# Designing a minibinder against phloretin hydrolase

The binder covers an exposed β-strand of phloretin hydrolase from Candidatus Lokiarchaeota, together with a neighbouring helix and nearby loops. This surface offers backbone groups for hydrogen bonding and a mixture of charged and hydrophobic side chains. All structures and binding effects described here are computed predictions, and none has been measured.

Target sequence, possibly one domain of the enzyme: MNKKKSNNETIDLIVEHELSRVSPEMIDWWWDHIDNSERYRLWHPKDHKSFEWEVSPESAKGHMGAIHRVVEIIEGRPTTLRIRWENPDSIPIKAEFNHKNAASVLNNKDNPISWILHEYQSIPNGTFLRSTFRLPAQVPNSFIEDLKKHNIEEIGYFTEFLPRLYEEER

Starting binder, 71 residues: MLTVDEEYGRIAVTVVADDPAEAKELAADELAANGFPRDLVEGSSLARARVRRDDPNGPPRYTLVMRDPNA

The binder's third strand pairs with the target strand through backbone hydrogen bonds to I14, E16 and E18, while its second and fourth strands reach the target helix. Each mutant is built on the running best, initially this starting design, and compared with it. All mutations are in the binder.

## A47F and R50D

What happens when the third strand takes both A47F and R50D?

Prediction: The mutant is expected to be a much weaker binder, with no reliable bound pose. Binder A47 sits against target H17 and I152, where a phenyl ring may not fit. Binder R50 forms a salt bridge with target E16, which aspartate would probably repel. Either mutation could be responsible.

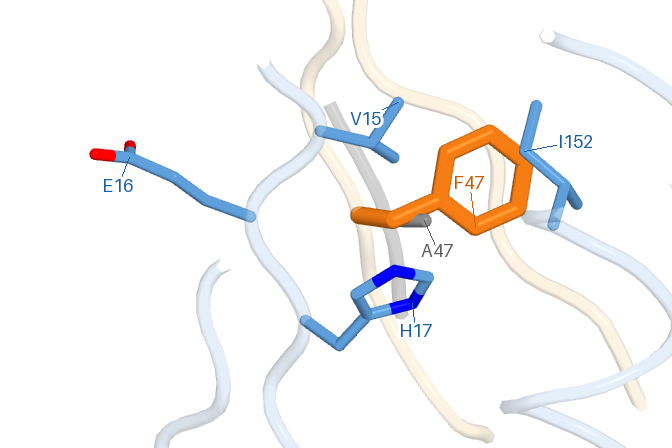
A47F near target V15, E16, H17 and I152, with the old side chain gray, the new one orange and target residues blue. Only one of the repeated predictions is pictured each time, with dashes for its possible hydrogen bonds; only those that persist from model to model count as bonds in the text.

## Y8E and S44H

How does the binder fare with two loop mutations, Y8E and S44H?

Prediction: A much weaker binder is expected. Binder E8 still touches target P45 and K46, and H44 keeps a hydrogen bond to target S20. Elsewhere, binder D5 gains packing on target K46, but E42 loses its bond to target S20, K24 its salt bridge to target E18, and L46 its packing on E18. These indirect losses may explain the decline.

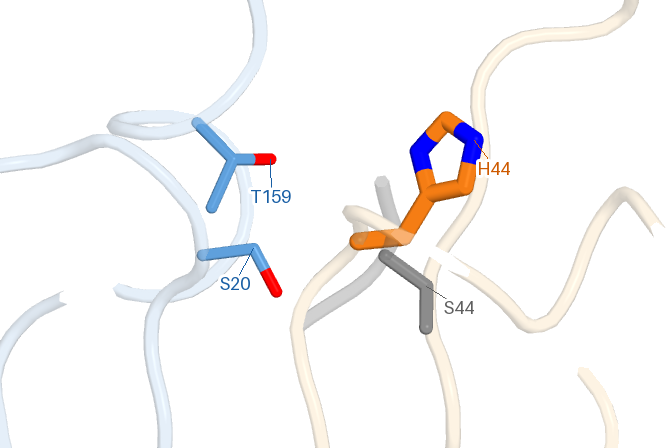
S44H with target S20 and T159.

## R10I

What does R10I do in the second strand?

Prediction: It is expected to make a weaker binder. Binder R10 lies against target P45, Y157 and E160 and forms a salt bridge with E160. Isoleucine, shorter and uncharged, keeps only Y157, so lost reach or lost charge could be the cause.

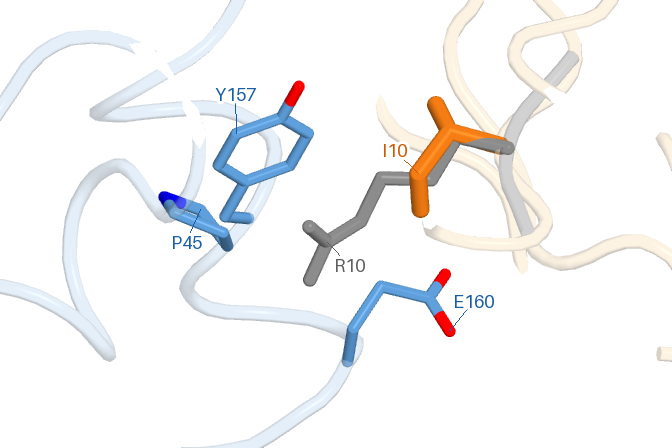
R10I with target P45, Y157 and E160.

## G43Y and S45D

What follows from G43Y in the second helix together with S45D in the third strand?

Prediction: This mutant is expected to be a much weaker binder. Binder G43 only grazes target S20, R21 and T159, and tyrosine finds no lasting contact. D45 trades serine's packing on target G156 for hydrogen bonds to target S20, and binder R48 gains a salt bridge to target E16. However, binder E42 and S44 lose their bonds to S20, and K24 loses target E18. The new polar contacts apparently fail to compensate.

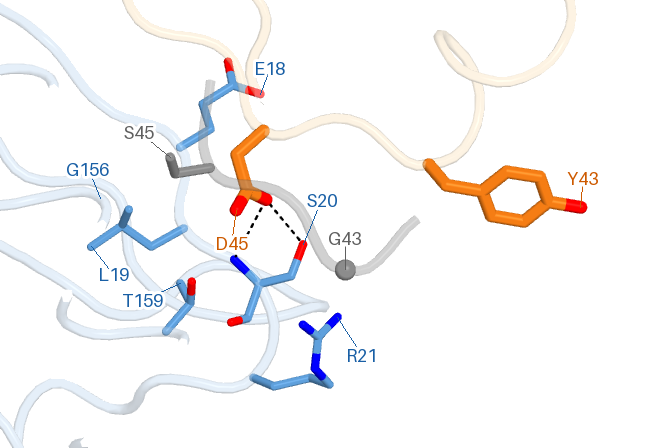
S45D and G43Y with target E18, L19, S20, R21, G156 and T159.

## L46Y

How does the third strand respond to L46Y alone?

Prediction: The result is expected to be a much weaker binder, and no dependable pose emerges. Binder L46 packs against target E18 and pairs with its backbone. Tyrosine has the same backbone groups, so its larger, more polar side chain presumably disturbs the pairing or the binder's own fold.

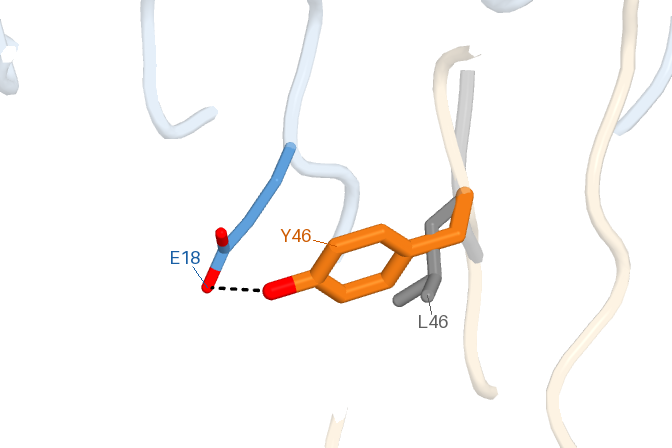
L46Y with target E18.

## R10F

What about an aromatic ring in the second strand, with R10F?

Prediction: The mutant is expected to bind about as well as the running best, which stays unchanged. Like isoleucine, phenylalanine gives up the salt bridge and target P45, but it packs against both target Y157 and E160. This suggests that covering those residues can substitute for the charge pair.

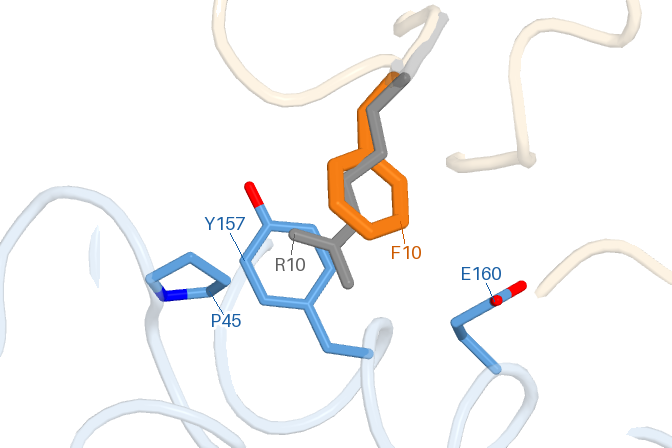
R10F with target P45, Y157 and E160.

## S45L and A47R

What comes of combining S45L and A47R in the third strand?

Prediction: Together they are expected to give a much weaker binder, without a credible pose. Binder S45 rests on target G156, and A47 on target H17 and I152. Small side chains let a strand approach a helix closely, so enlarging either may push the partners apart.

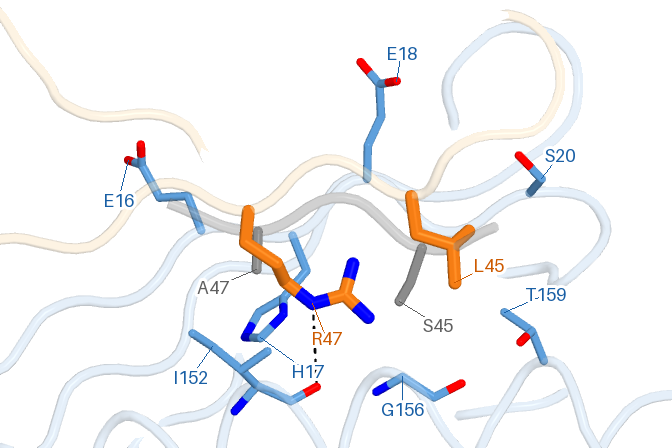
A47R and S45L with target E16, H17, E18, S20, I152, G156 and T159.

## S44N

How does S44N affect the loop before the third strand?

Prediction: A weaker binder is expected. Asparagine keeps the hydrogen bond to target S20 and adds one between the backbones. Yet binder K24 and L46 lose their side-chain contacts with target E18, as in the mutant containing S44H. A larger residue here may shift its neighbours unfavorably.

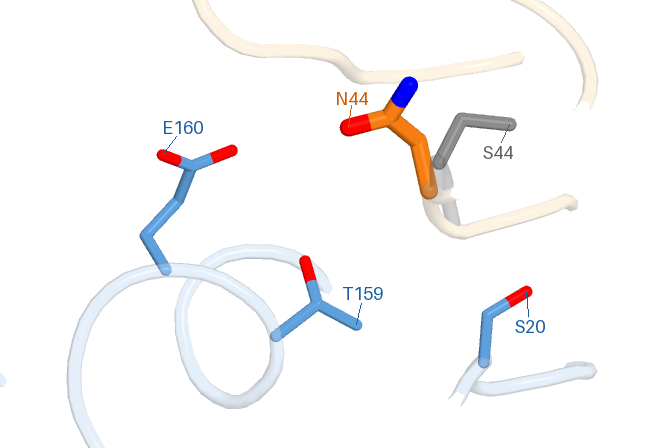
S44N with target S20, T159 and E160.

## T63S

What is the effect of T63S in the fourth strand?

Prediction: This mutant is expected to be a weaker binder. Both side chains touch target I152, and binder R52 even moves away from the like-charged target R134. The contacts do not explain the loss, though threonine's extra methyl may pack better, and its branching generally suits strands.

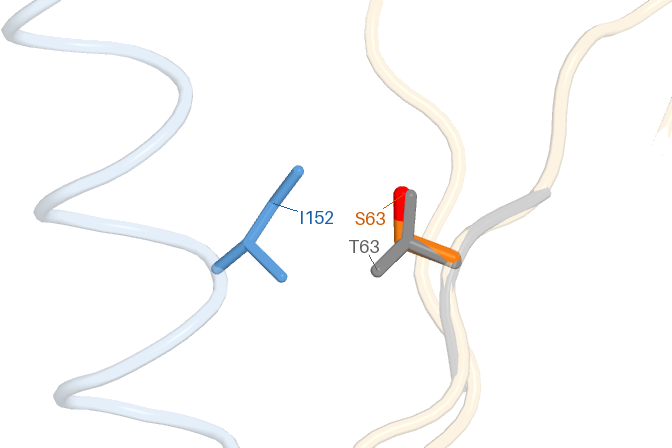
T63S with target I152.

## V65I

And what of V65I, further along the fourth strand?

Prediction: It is expected to make a stronger binder, and it becomes the running best. Valine touches only target Y157, whereas isoleucine also reaches target I152 and E153. The added carbon probably fills space against the helix while preserving the branching that strands favor. The gain comes even though binder L46 stops packing on target E18.

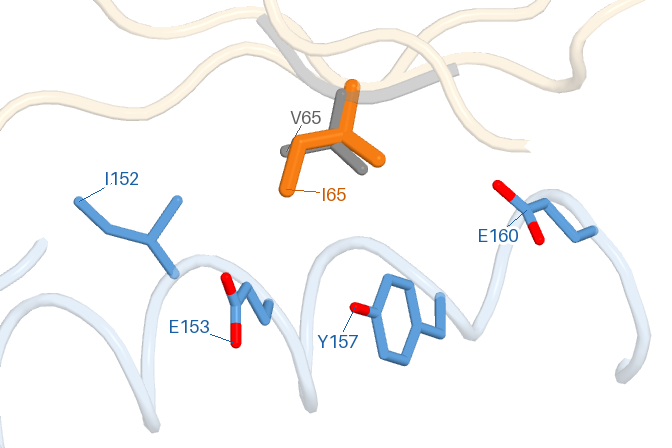
V65I with target I152, E153, Y157 and E160.

## P59R

With V65I in place, what does the loop mutation P59R do?

Prediction: The mutant is expected to be a weaker binder. Neither side chain makes lasting contact with the target, yet binder R52 loses its salt bridge to target D12, and binder R10 leaves target P45. Proline restricts the backbone, so it may help hold this loop in shape.

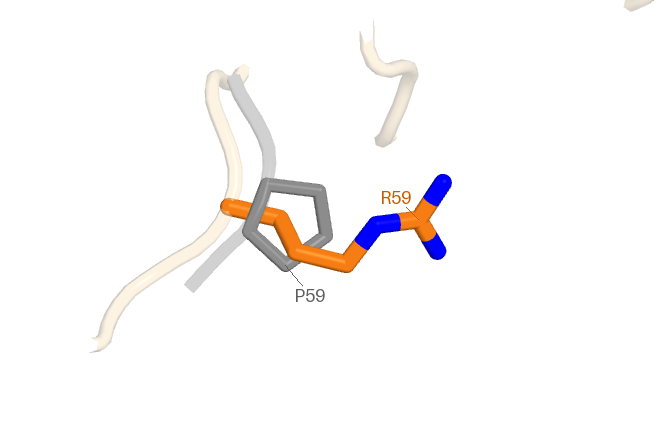
P59R, with no target residue close enough to be drawn.

## A12E and R53N

What happens with A12E in the second strand and R53N in the loop after the third?

Prediction: The pair is expected to give a much stronger binder, and both mutations join V65I in the running best. The contacts do not explain why. Binder A12 has no steady target contact, and its replacement lies near the like-charged target E153. Binder N53 gives up arginine's packing on target I11, and R10 loses target P45. An effect on the binder's own structure is possible, but neither mutation is tested alone.

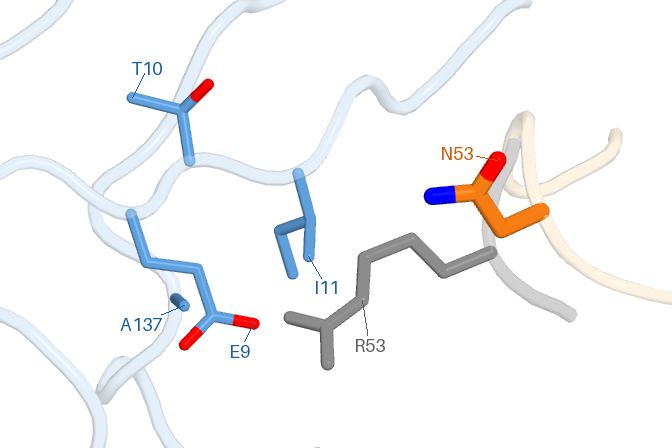
R53N with target E9, T10, I11 and A137.

## E42D and I65M

How do E42D in the second helix and I65M in the fourth strand compare?

Prediction: An equally strong binder, roughly, is expected, and neither mutation is kept. Binder D42 preserves the hydrogen bond to target S20, which involves a backbone group and so may tolerate a shorter side chain. M65 keeps target I152 and E153 but loses Y157. Both mutations may be harmless, or their effects may cancel.

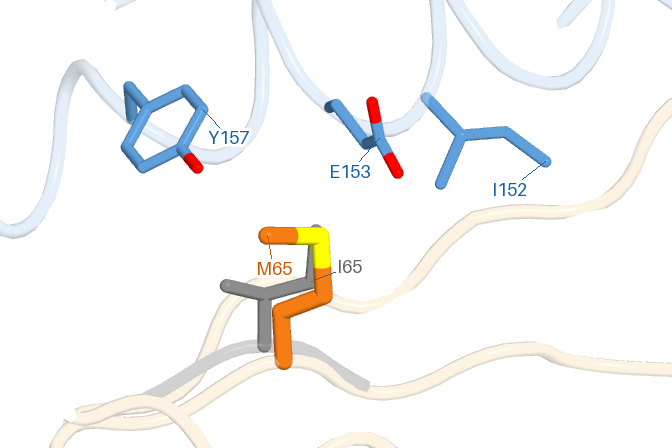
I65M with target I152, E153 and Y157.

## A47R and R67Y

What if A47R in the third strand is paired with R67Y in the fourth?

Prediction: This is expected to be a much weaker binder, with no trustworthy pose. Binder R67 rests against target E160, and tyrosine removes a positive charge beside that acid. Arginine at position 47 may also crowd target H17 and I152, but the two effects cannot be separated.

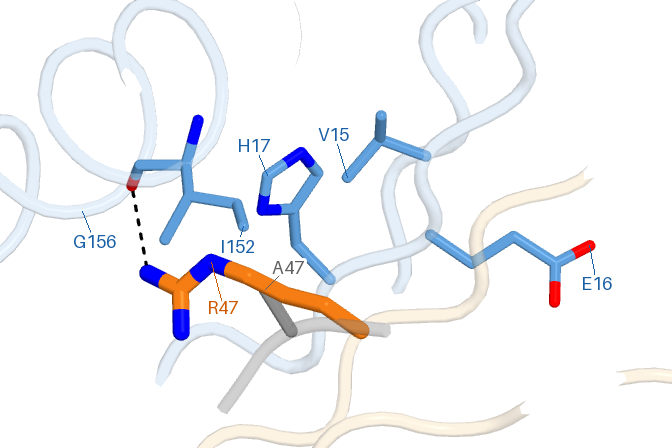
A47R with target V15, E16, H17, I152 and G156.

## R48Y

Where does R48Y, in the middle of the third strand, leave the binder?

Prediction: The mutant is expected to be neither a stronger nor a weaker binder to any real degree, and it is not kept. Tyrosine preserves the backbone bond to target E16, although binder A47 loses touch with target H17. Side chains alternate between the faces of a strand, so position 48 probably points away from the target helix and has room for a ring.

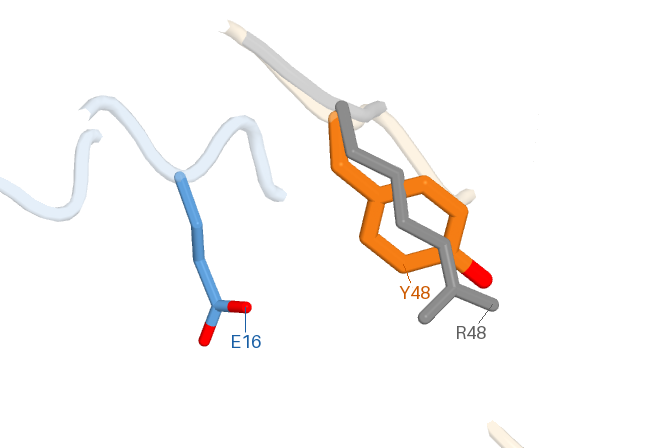
R48Y with target E16.

## L46Y and A49L

What results from L46Y together with A49L in the third strand?

Prediction: A much weaker binder is expected, and its pose is unresolved. Binder L46 pairs with the backbone of target E18, while A49 nestles against target V15 and K148, where leucine might be cramped. Because L46Y alone has a similar effect in the starting design, this says little about A49L.

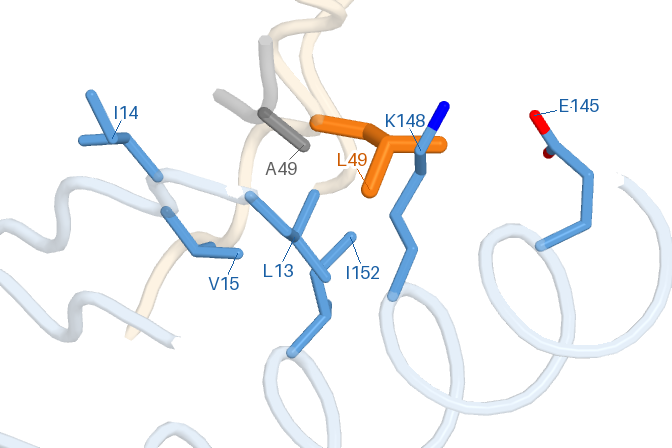
A49L laid onto the earlier design's pose, with target L13, I14, V15, E145, K148 and I152.

## P20K and A47L

How does the binder take P20K in the first helix with A47L in the third strand?

Prediction: The mutant is expected to be a much weaker binder, again without a reliable pose. Binder P20 packs on target E18, and lysine could lose that fit despite its complementary charge. Leucine may be too large against target H17 and I152. Every enlargement of A47 accompanies a large predicted loss, which suggests crowding, although each comes with another mutation.

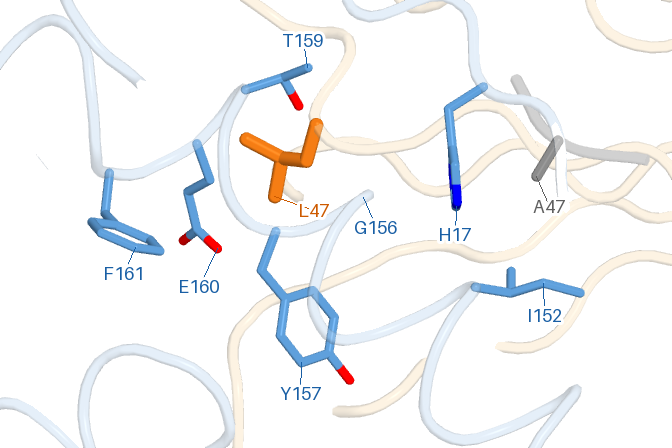
A47L laid onto the earlier design's pose, with target H17, I152, G156, Y157, T159, E160 and F161.

## What this target wants from a binder

The overall best carries A12E, R53N and V65I. It is expected to be a much stronger binder than the starting design, and its interface is modelled with confidence.

Final sequence: MLTVDEEYGRIEVTVVADDPAEAKELAADELAANGFPRDLVEGSSLARARVRNDDPNGPPRYTLIMRDPNA

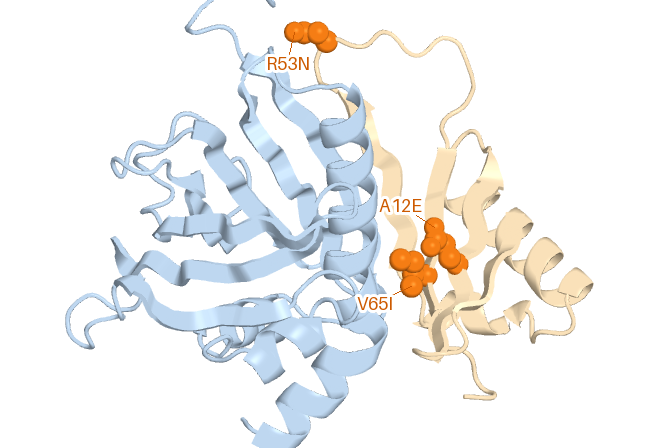
The final complex, with the target pale blue, the binder pale orange and side chains that differ from the start as orange spheres.

The predictions favor an extended backbone pairing, in which binder L46, R48, R50 and R52 bond to target E18, E16, I14 and D12. Position 46 prefers leucine to tyrosine, while position 48 accepts arginine or tyrosine. Small residues at binder positions 45, 47 and 49 appear to suit the close approach to the target helix, though that evidence comes from combined mutations.

Against the helix, the predictions favor well-fitted packing: threonine at binder position 63 on target I152, isoleucine at 65 across I152, E153 and Y157, and arginine or phenylalanine at 10 over Y157 and E160. At the edges, they favor keeping binder S44 beside target S20 and the salt bridges from binder K24 to target E18 and binder R52 to target D12. Binder E12 and N53 are favored as a pair, for reasons the contacts leave open.

The changes to avoid, on these predictions, are bulky residues facing the target helix from the third strand, an acid at binder position 50 near target E16, larger residues at 44, and arginine in place of binder P59.